User: The target is a putative pre-16S rRNA nuclease from Armatimonadota.

Target sequence: MTGLPTAGRIMALDIGSRTIGVAISDETRTIGQPLLTLERPSEGIRRPIGALRRLVKEWAITEIVVGLPLTLDGEMGAQAHRAEAFAETLRHRLGLPVALQDERLTTYEADEALREDGLTPQERKQHVDAVAASLILRRYLAARAGSC

Starting minibinder: MTPEEKLKKAIKKFLKTKDLFKFAKEVFDIGEEAGAEEIKKLAKKYRKLIEKNKLLREEKERIYNILKVGEIQAKEREANQ

Backbone model:
Amino acid sequence: MTGLPTAGRIMALDIGSRTIGVAISDETRTIGQPLLTLERPSEGIRRPIGALRRLVKEWAITEIVVGLPLTLDGEMGAQAHRAEAFAETLRHRLGLPVALQDERLTTYEADEALREDGLTPQERKQHVDAVAASLILRRYLAARAGSC
Amino acid sequence: MTPEEKLKKAIKKFLKTKDLFKFAKEVFDIGEEAGAEEIKKLAKKYRKLIEKNKLLREEKERIYNILKVGEIQAKEREANQ
Repeated sequence: MTGLPTAGRIMALDIGSRTIGVAISDETRTIGQPLLTLERPSEGIRRPIGALRRLVKEWAITEIVVGLPLTLDGEMGAQAHRAEAFAETLRHRLGLPVALQDERLTTYEADEALREDGLTPQERKQHVDAVAASLILRRYLAARAGSC
Repeated sequence: MTPEEKLKKAIKKFLKTKDLFKFAKEVFDIGEEAGAEEIKKLAKKYRKLIEKNKLLREEKERIYNILKVGEIQAKEREANQ
């Protein structure tokens, strides 16, 4: 433990092909919660970066975590490579530290819970990524606090 | 108080204060105490109530998403017992 106070919040991202799910922590980095879903017209980076920069300022974000969607076997698939590339771009464009968090199954878990409520596929698309981002954030916060 | 009474109070406080993190903490605490199935039932019930209210769409989405995160977290906790 460094003894230095942690300033600012952590923002977690679940990077999809058409959407980015966003979750944020409180200022003490104790609890995370889903915030919103950003729409993206393509896999282009410029439009999401502007929106993310605004959120960073609005919420005083000082660290970002990006979900790394490994396969069930723990291997890097196409989605994981895209998430990794996106994280690298965020580091350079936003000037913040960006971590990668193993997020196998978070999108599946989120979608299953929404489906059990009877949401149509279109309705689930509006919620699933923000819910998944919150799960990514919770796992990151737990790992950061250690194994206590 | 019952889990439903706790949630109703949390929603009422959120609508008044707009304190998203206090709402999330209260929801997550209900899930830890009452379990995943209870939060699931409340999320389904709450969704119908919110559709009748004059709230901003983003507020409705945030409340619902927090309830679902609370359910999933409780389910994970139960699976690890």

Advisor: The structures and binding effects discussed here may be plausible, but all are computed, not measured.

User: Consider E32Y/K68E/E76F in the starting binder, our reference. E32 has no steady contact. K68 touches target A113 and L114, hydrogen-bonds to the A113 backbone and pairs with D117. E76 pairs with target R139 but lies near acidic E109. Does this raise, lower or preserve binding?

Advisor: It lowers predicted binding sharply, leaving no reliable pose. A glutamate at 68 would plausibly repel target D117, though the other changes may contribute.

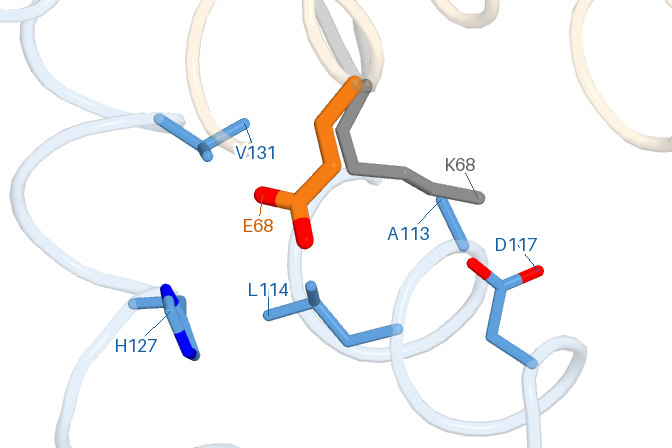
K68E, laid onto the reference pose near target A113, L114 and D117, with the old side chain gray, the new one orange and target residues blue. In every panel, a dashed line is a polar contact in that particular model; the description keeps to bonds found in a majority of the models.

User: Does F21I/R57H/N65Y weaken the hold? F21 rests on target I24, S25, D26 and Q33, and R57 has no lasting contact. N65 touches target P34 and V131 and hydrogen-bonds to H127.

Advisor: Yes, the predicted hold is much weaker, and the binder's placement is uncertain. Isoleucine may not replace the broad ring at 21, or tyrosine may crowd position 65.

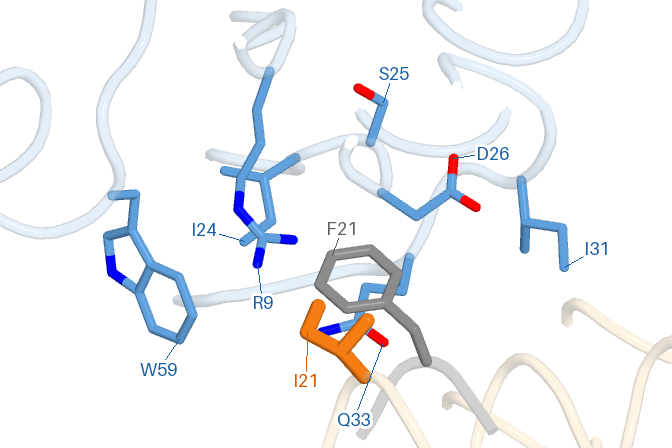
F21I beside target I24, S25, D26 and Q33.

User: Is F21L/K25R predicted to improve on the reference? It replaces the same ring, along with K25, which lies against target I31.

Advisor: No, it is a large step backward. L21 touches target R9, D26 and Q33 but loses I24 and S25, while R25 keeps I31 and forms a salt bridge with D26. Losing the ring's coverage may outweigh that new bridge.

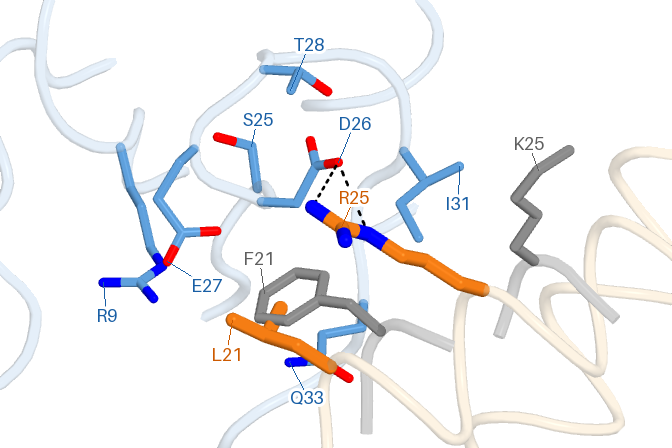
F21L/K25R near target R9, D26, I31 and Q33.

User: Take R47L/I72K. R47 touches target L119 and pairs with E123, while I72 sits against target E109, A113 and L135. Does binding rise, fall or hold?

Advisor: Predicted binding falls steeply, and no dependable pose emerges. Removing a salt bridge and putting a charge against nonpolar A113 and L135 could both be costly.

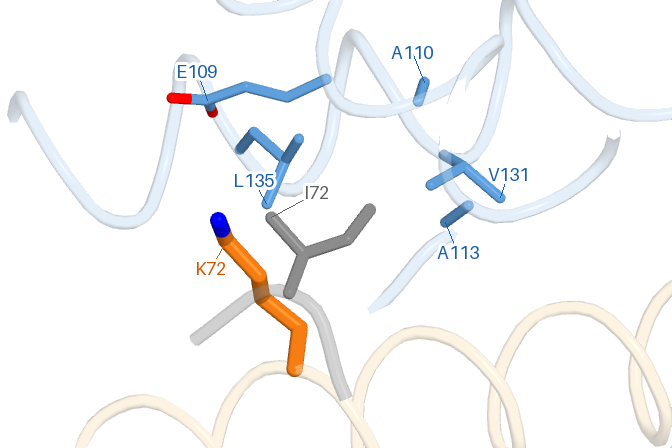
I72K beside target E109, A113 and L135.

User: Does L20F/K68V loosen the grip? L20 touches target Q33, and K68 has its contacts with target A113, L114 and D117.

Advisor: No, the predicted grip is much firmer, and this becomes the reference. V68 gives up the salt bridge and nestles against target L114 and V131. The F20 backbone hydrogen-bonds to target Q33, binder F21 reaches R9, and binder R62 trades its bond to the L35 backbone for bonds to Q33 and the P34 backbone. A compact nonpolar residue probably suits the patch facing 68, although the two changes cannot be credited separately.

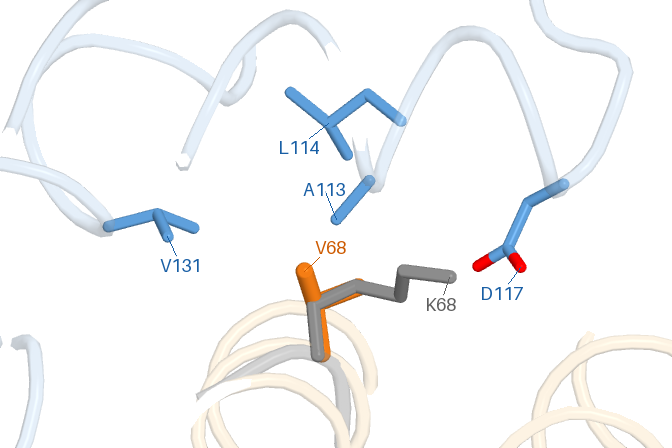
K68V among target A113, L114, D117 and V131.

User: Is F21M/A24G/E71Q expected to beat the new reference? F21 spans target R9, I24, S25, D26 and Q33, A24 touches target Q33, and E71 sits near the like charge of target D117.

Advisor: No, it is predicted to be worse. M21 loses R9, G24 only grazes Q33, and Q71 hardly meets D117. Binder F20 and R62 lose their bonds to Q33. Looser packing, and glycine's tendency to destabilize helices, may outweigh any relief from repulsion.

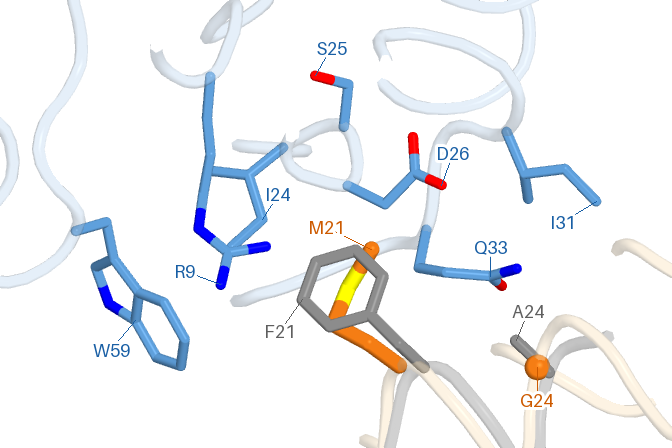
F21M/A24G near target R9, I24, D26 and Q33.

User: Consider F28Y/E76K. F28 brushes target G32, and E76 now pairs with target R138 and R139 while lying near E109. What happens to binding?

Advisor: Predicted binding is roughly preserved, and the reference stays. Y28 touches target I31 and hydrogen-bonds to the G32 backbone, but binder residues 20, 21 and 24 each lose a contact. K76 pairs with E109 yet sits near R139, so reversing the charge seems to swap one conflict for another.

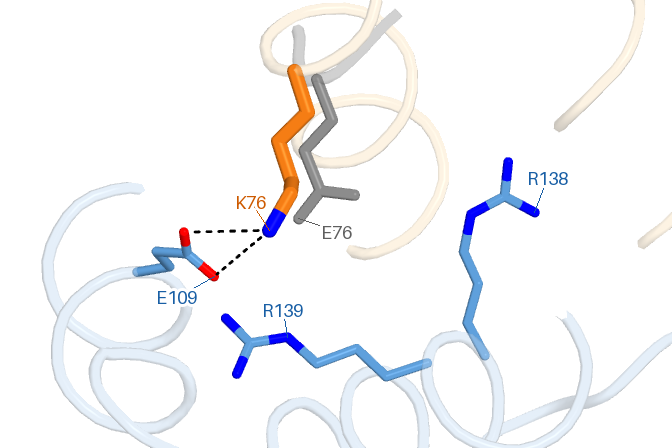
E76K among target E109, R138 and R139.

User: Does F20H/F21Y/V68S reduce the hold? The F20 backbone bonds to target Q33, F21 covers the patch around target I24, and V68 meets target L114 and V131.

Advisor: Yes, the predicted hold drops greatly, with no trustworthy pose. All three changes add polarity, and serine in particular seems a poor partner for L114 and V131.

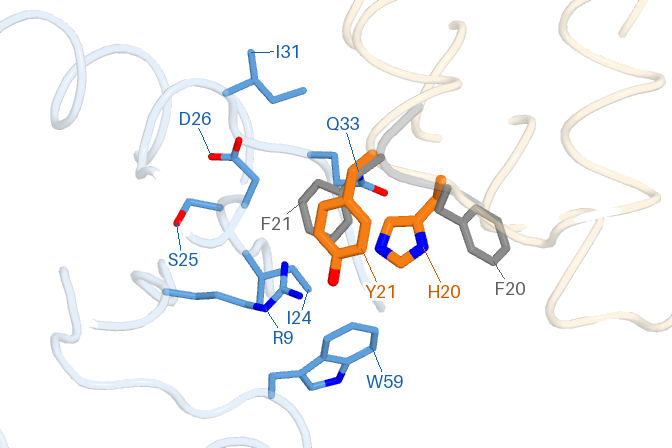
F20H/F21Y, laid onto the reference pose near target I24, D26 and Q33.

User: Would F21Y/K40S be an improvement? It repeats the change at 21 and replaces K40, which lies against target E116 in a salt bridge.

Advisor: No, it is a predicted step backward. Y21 touches only target D26 and I31, S40 has no steady partner, and binder F20 loses its bond to Q33. The added hydroxyl may displace the ring, but the lost salt bridge could matter too.

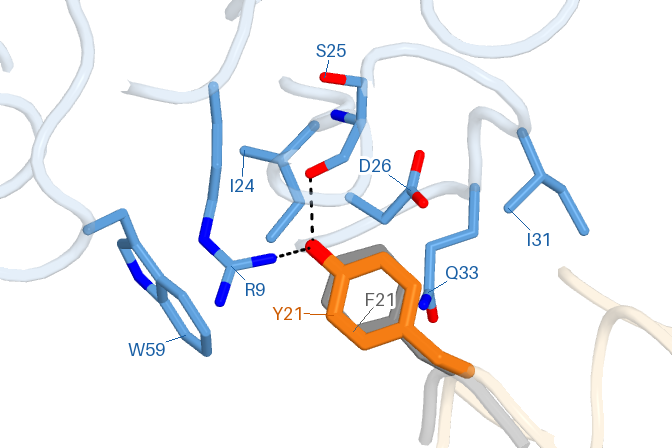
F21Y near target I24, D26, I31 and Q33.

User: Take A24S/V69L. A24 touches target Q33, and V69 sits on target P34, V131 and S134. Is binding raised, lowered or preserved?

Advisor: It is predicted to be far lower. S24 keeps Q33, but L69 leaves P34 and V131 and rests on S134 and L135. Leucine may be too long for the space valine fills.

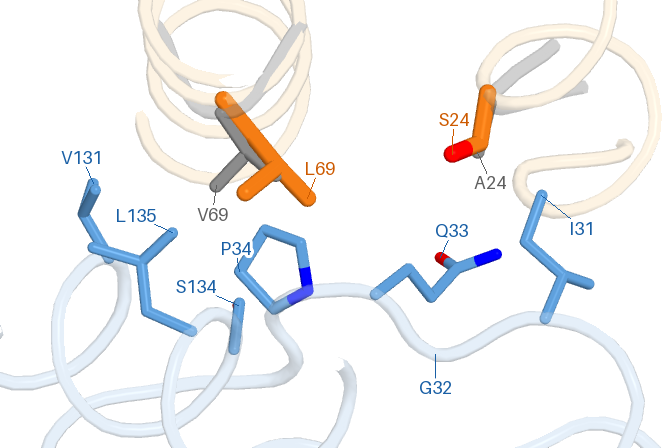
A24S/V69L near target Q33, P34, V131, S134 and L135.

User: Does R57K/E61I/Q73I weaken the hold? R57 has no regular partner, E61 lies against target H127, and Q73 against target R138.

Advisor: No, the predicted hold is firmer, making this the reference. K57 stays free, and the isoleucines keep the same partners. Binder E32 takes over from E76 in pairing with R138, and V69 loses S134. Nonpolar side chains may lie better against the histidine ring and the arginine's stem, though neither change is isolated.

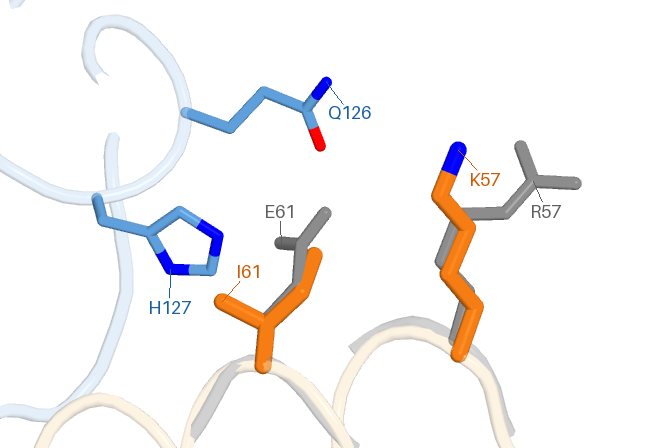
R57K/E61I near target Q126 and H127.

User: Is K40N/R62L/N65L predicted to do better? K40 pairs with target E116. R62 touches target L35 and bonds to Q33 and the P34 backbone. N65 touches target P34, H127 and V131, bonding to H127.

Advisor: No, it does far worse, with no convincing pose. Leucine side chains cannot make those hydrogen bonds and asparagine cannot make the salt bridge, so several polar anchors probably go at once.

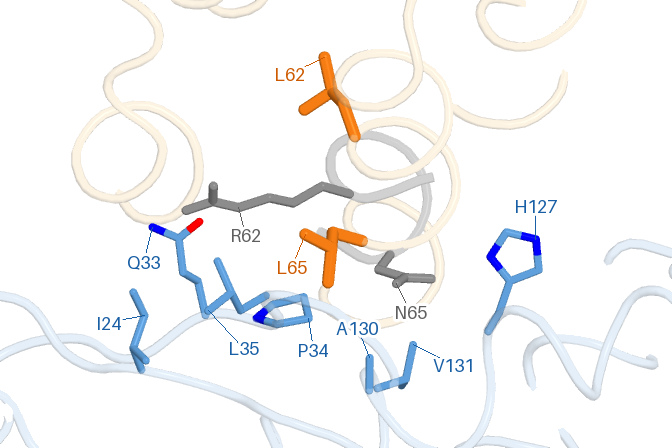
R62L/N65L, laid onto the reference pose near target Q33, P34, L35 and H127.

User: Consider K12E/N53K, in the binder's first helix and a loop. Neither original residue steadily touches the target. Does binding rise, fall or stay level?

Advisor: Predicted binding rises, and this variant becomes the reference. Neither new residue makes steady contact either. Elsewhere, binder R47 pairs with target E123, Y64 packs against D117 and E76 takes R138 back from E32, while K40 lies less closely against E116. These shifts do not clearly explain the gain.

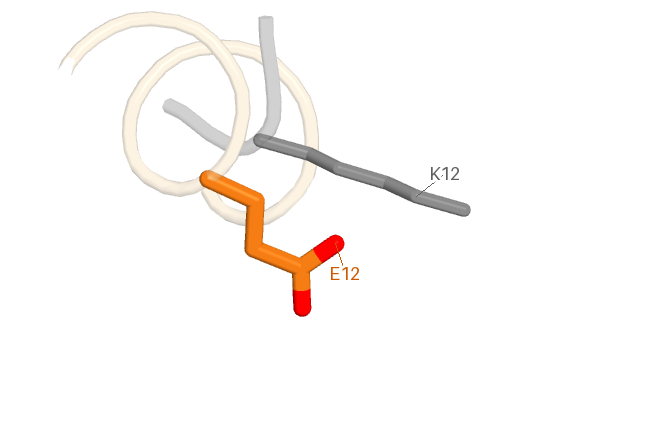
K12E, with no target residue close enough to be drawn.

User: Does R62H/I66Y reduce the grip? R62 holds target Q33, P34 and L35, and I66 rests on target P34.

Advisor: Yes, the predicted grip is much reduced. H62 makes only a hydrogen bond to the L35 backbone. Y66 touches P34 and Q33, bonding to the latter, and binder E71 comes near acidic target E116. Histidine probably lacks the reach to replace arginine, and the tyrosine may add crowding.

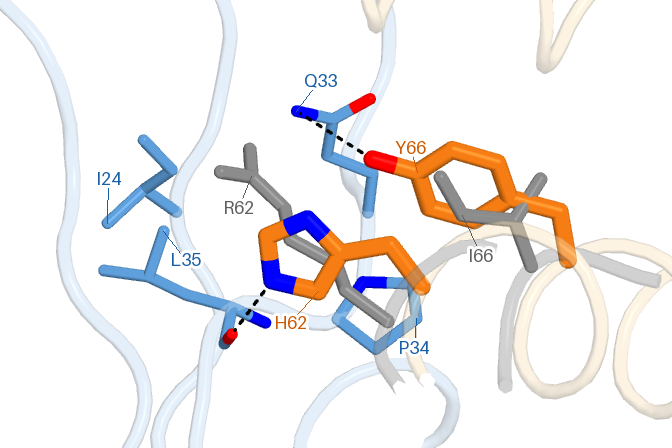
R62H/I66Y beside target Q33, P34 and L35.

User: Is K44H/N65L expected to improve on the reference? K44 lies against target D117, and N65 sits among target P34, H127 and V131, hydrogen-bonding to H127.

Advisor: No, it is a predicted setback. H44 has no steady contact, and L65 keeps all three neighbors but loses the hydrogen bond. That bond may matter, as may a positive charge near D117.

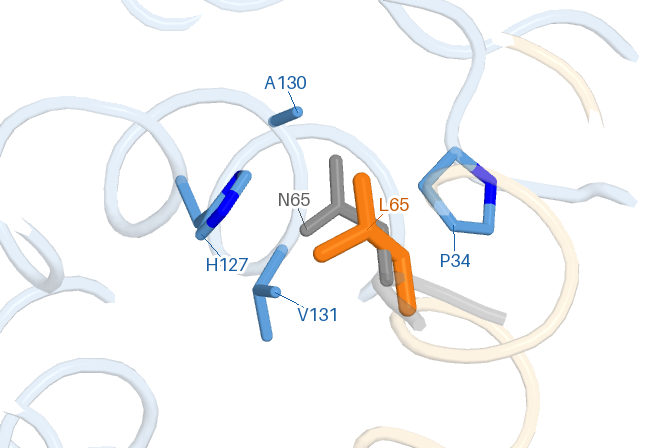
N65L among target P34, H127 and V131.

User: Take A24R/R47Y/V69L. A24 touches target Q33, R47 meets target L119 and pairs with E123, and V69 sits on target P34 and V131. How does binding respond?

Advisor: Predicted binding falls a long way. R24 touches target I31 and bonds to the G32 backbone, while binder F21 slips off R9, I24 and W59. Y47 trades its contacts for a bond to H127, and L69 again moves to S134 and L135. The larger residues at 24 and 69 may disturb the fit, and the lost salt bridge could add to the cost.

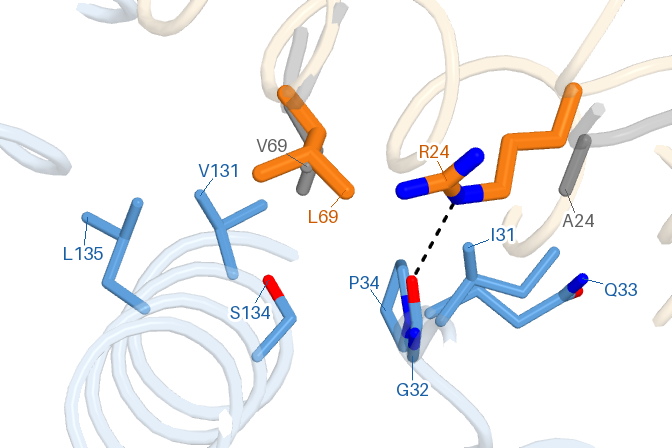
A24R/V69L near target I31, G32, P34, S134 and L135.

User: Which design is best overall, and what does this target want?

Advisor: The best carries K12E/L20F/N53K/R57K/E61I/K68V/Q73I. It has a confidently modelled interface and is predicted to bind far better than the start.

Final sequence: MTPEEKLKKAIEKFLKTKDFFKFAKEVFDIGEEAGAEEIKKLAKKYRKLIEKKKLLKEEKIRIYNILVVGEIIAKEREANQ

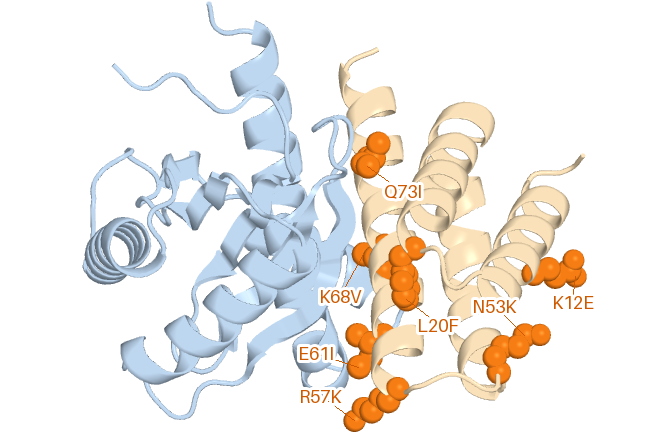
The final complex, with the target pale blue, the binder pale orange and side chains that differ from the start as orange spheres.

Every variant combines changes, so preferences at single positions are inferences. The predictions favor a nonpolar face on the binder's fourth helix: compact V68 and V69 against target L114, V131 and P34, I72 against A113 and L135, and I61 and I73 against H127 and R138. On the second helix, they favor F21 spread over the patch around target I24, with F20 and small A24 beside Q33.

They also favor keeping polar anchors: binder R62 bonded to target Q33 and the P34 backbone, N65 to H127 and Y64 to D117, with positive side chains at 40, 44 and 47 facing E116, D117 and E123. Binder position 76, between opposite charges, appears tolerant.

The changes to avoid, on these predictions, are replacing F21, even with tyrosine, lengthening V69, putting polar or charged residues at 68 or 72, and giving up the hydrogen bonds at 62 and 65.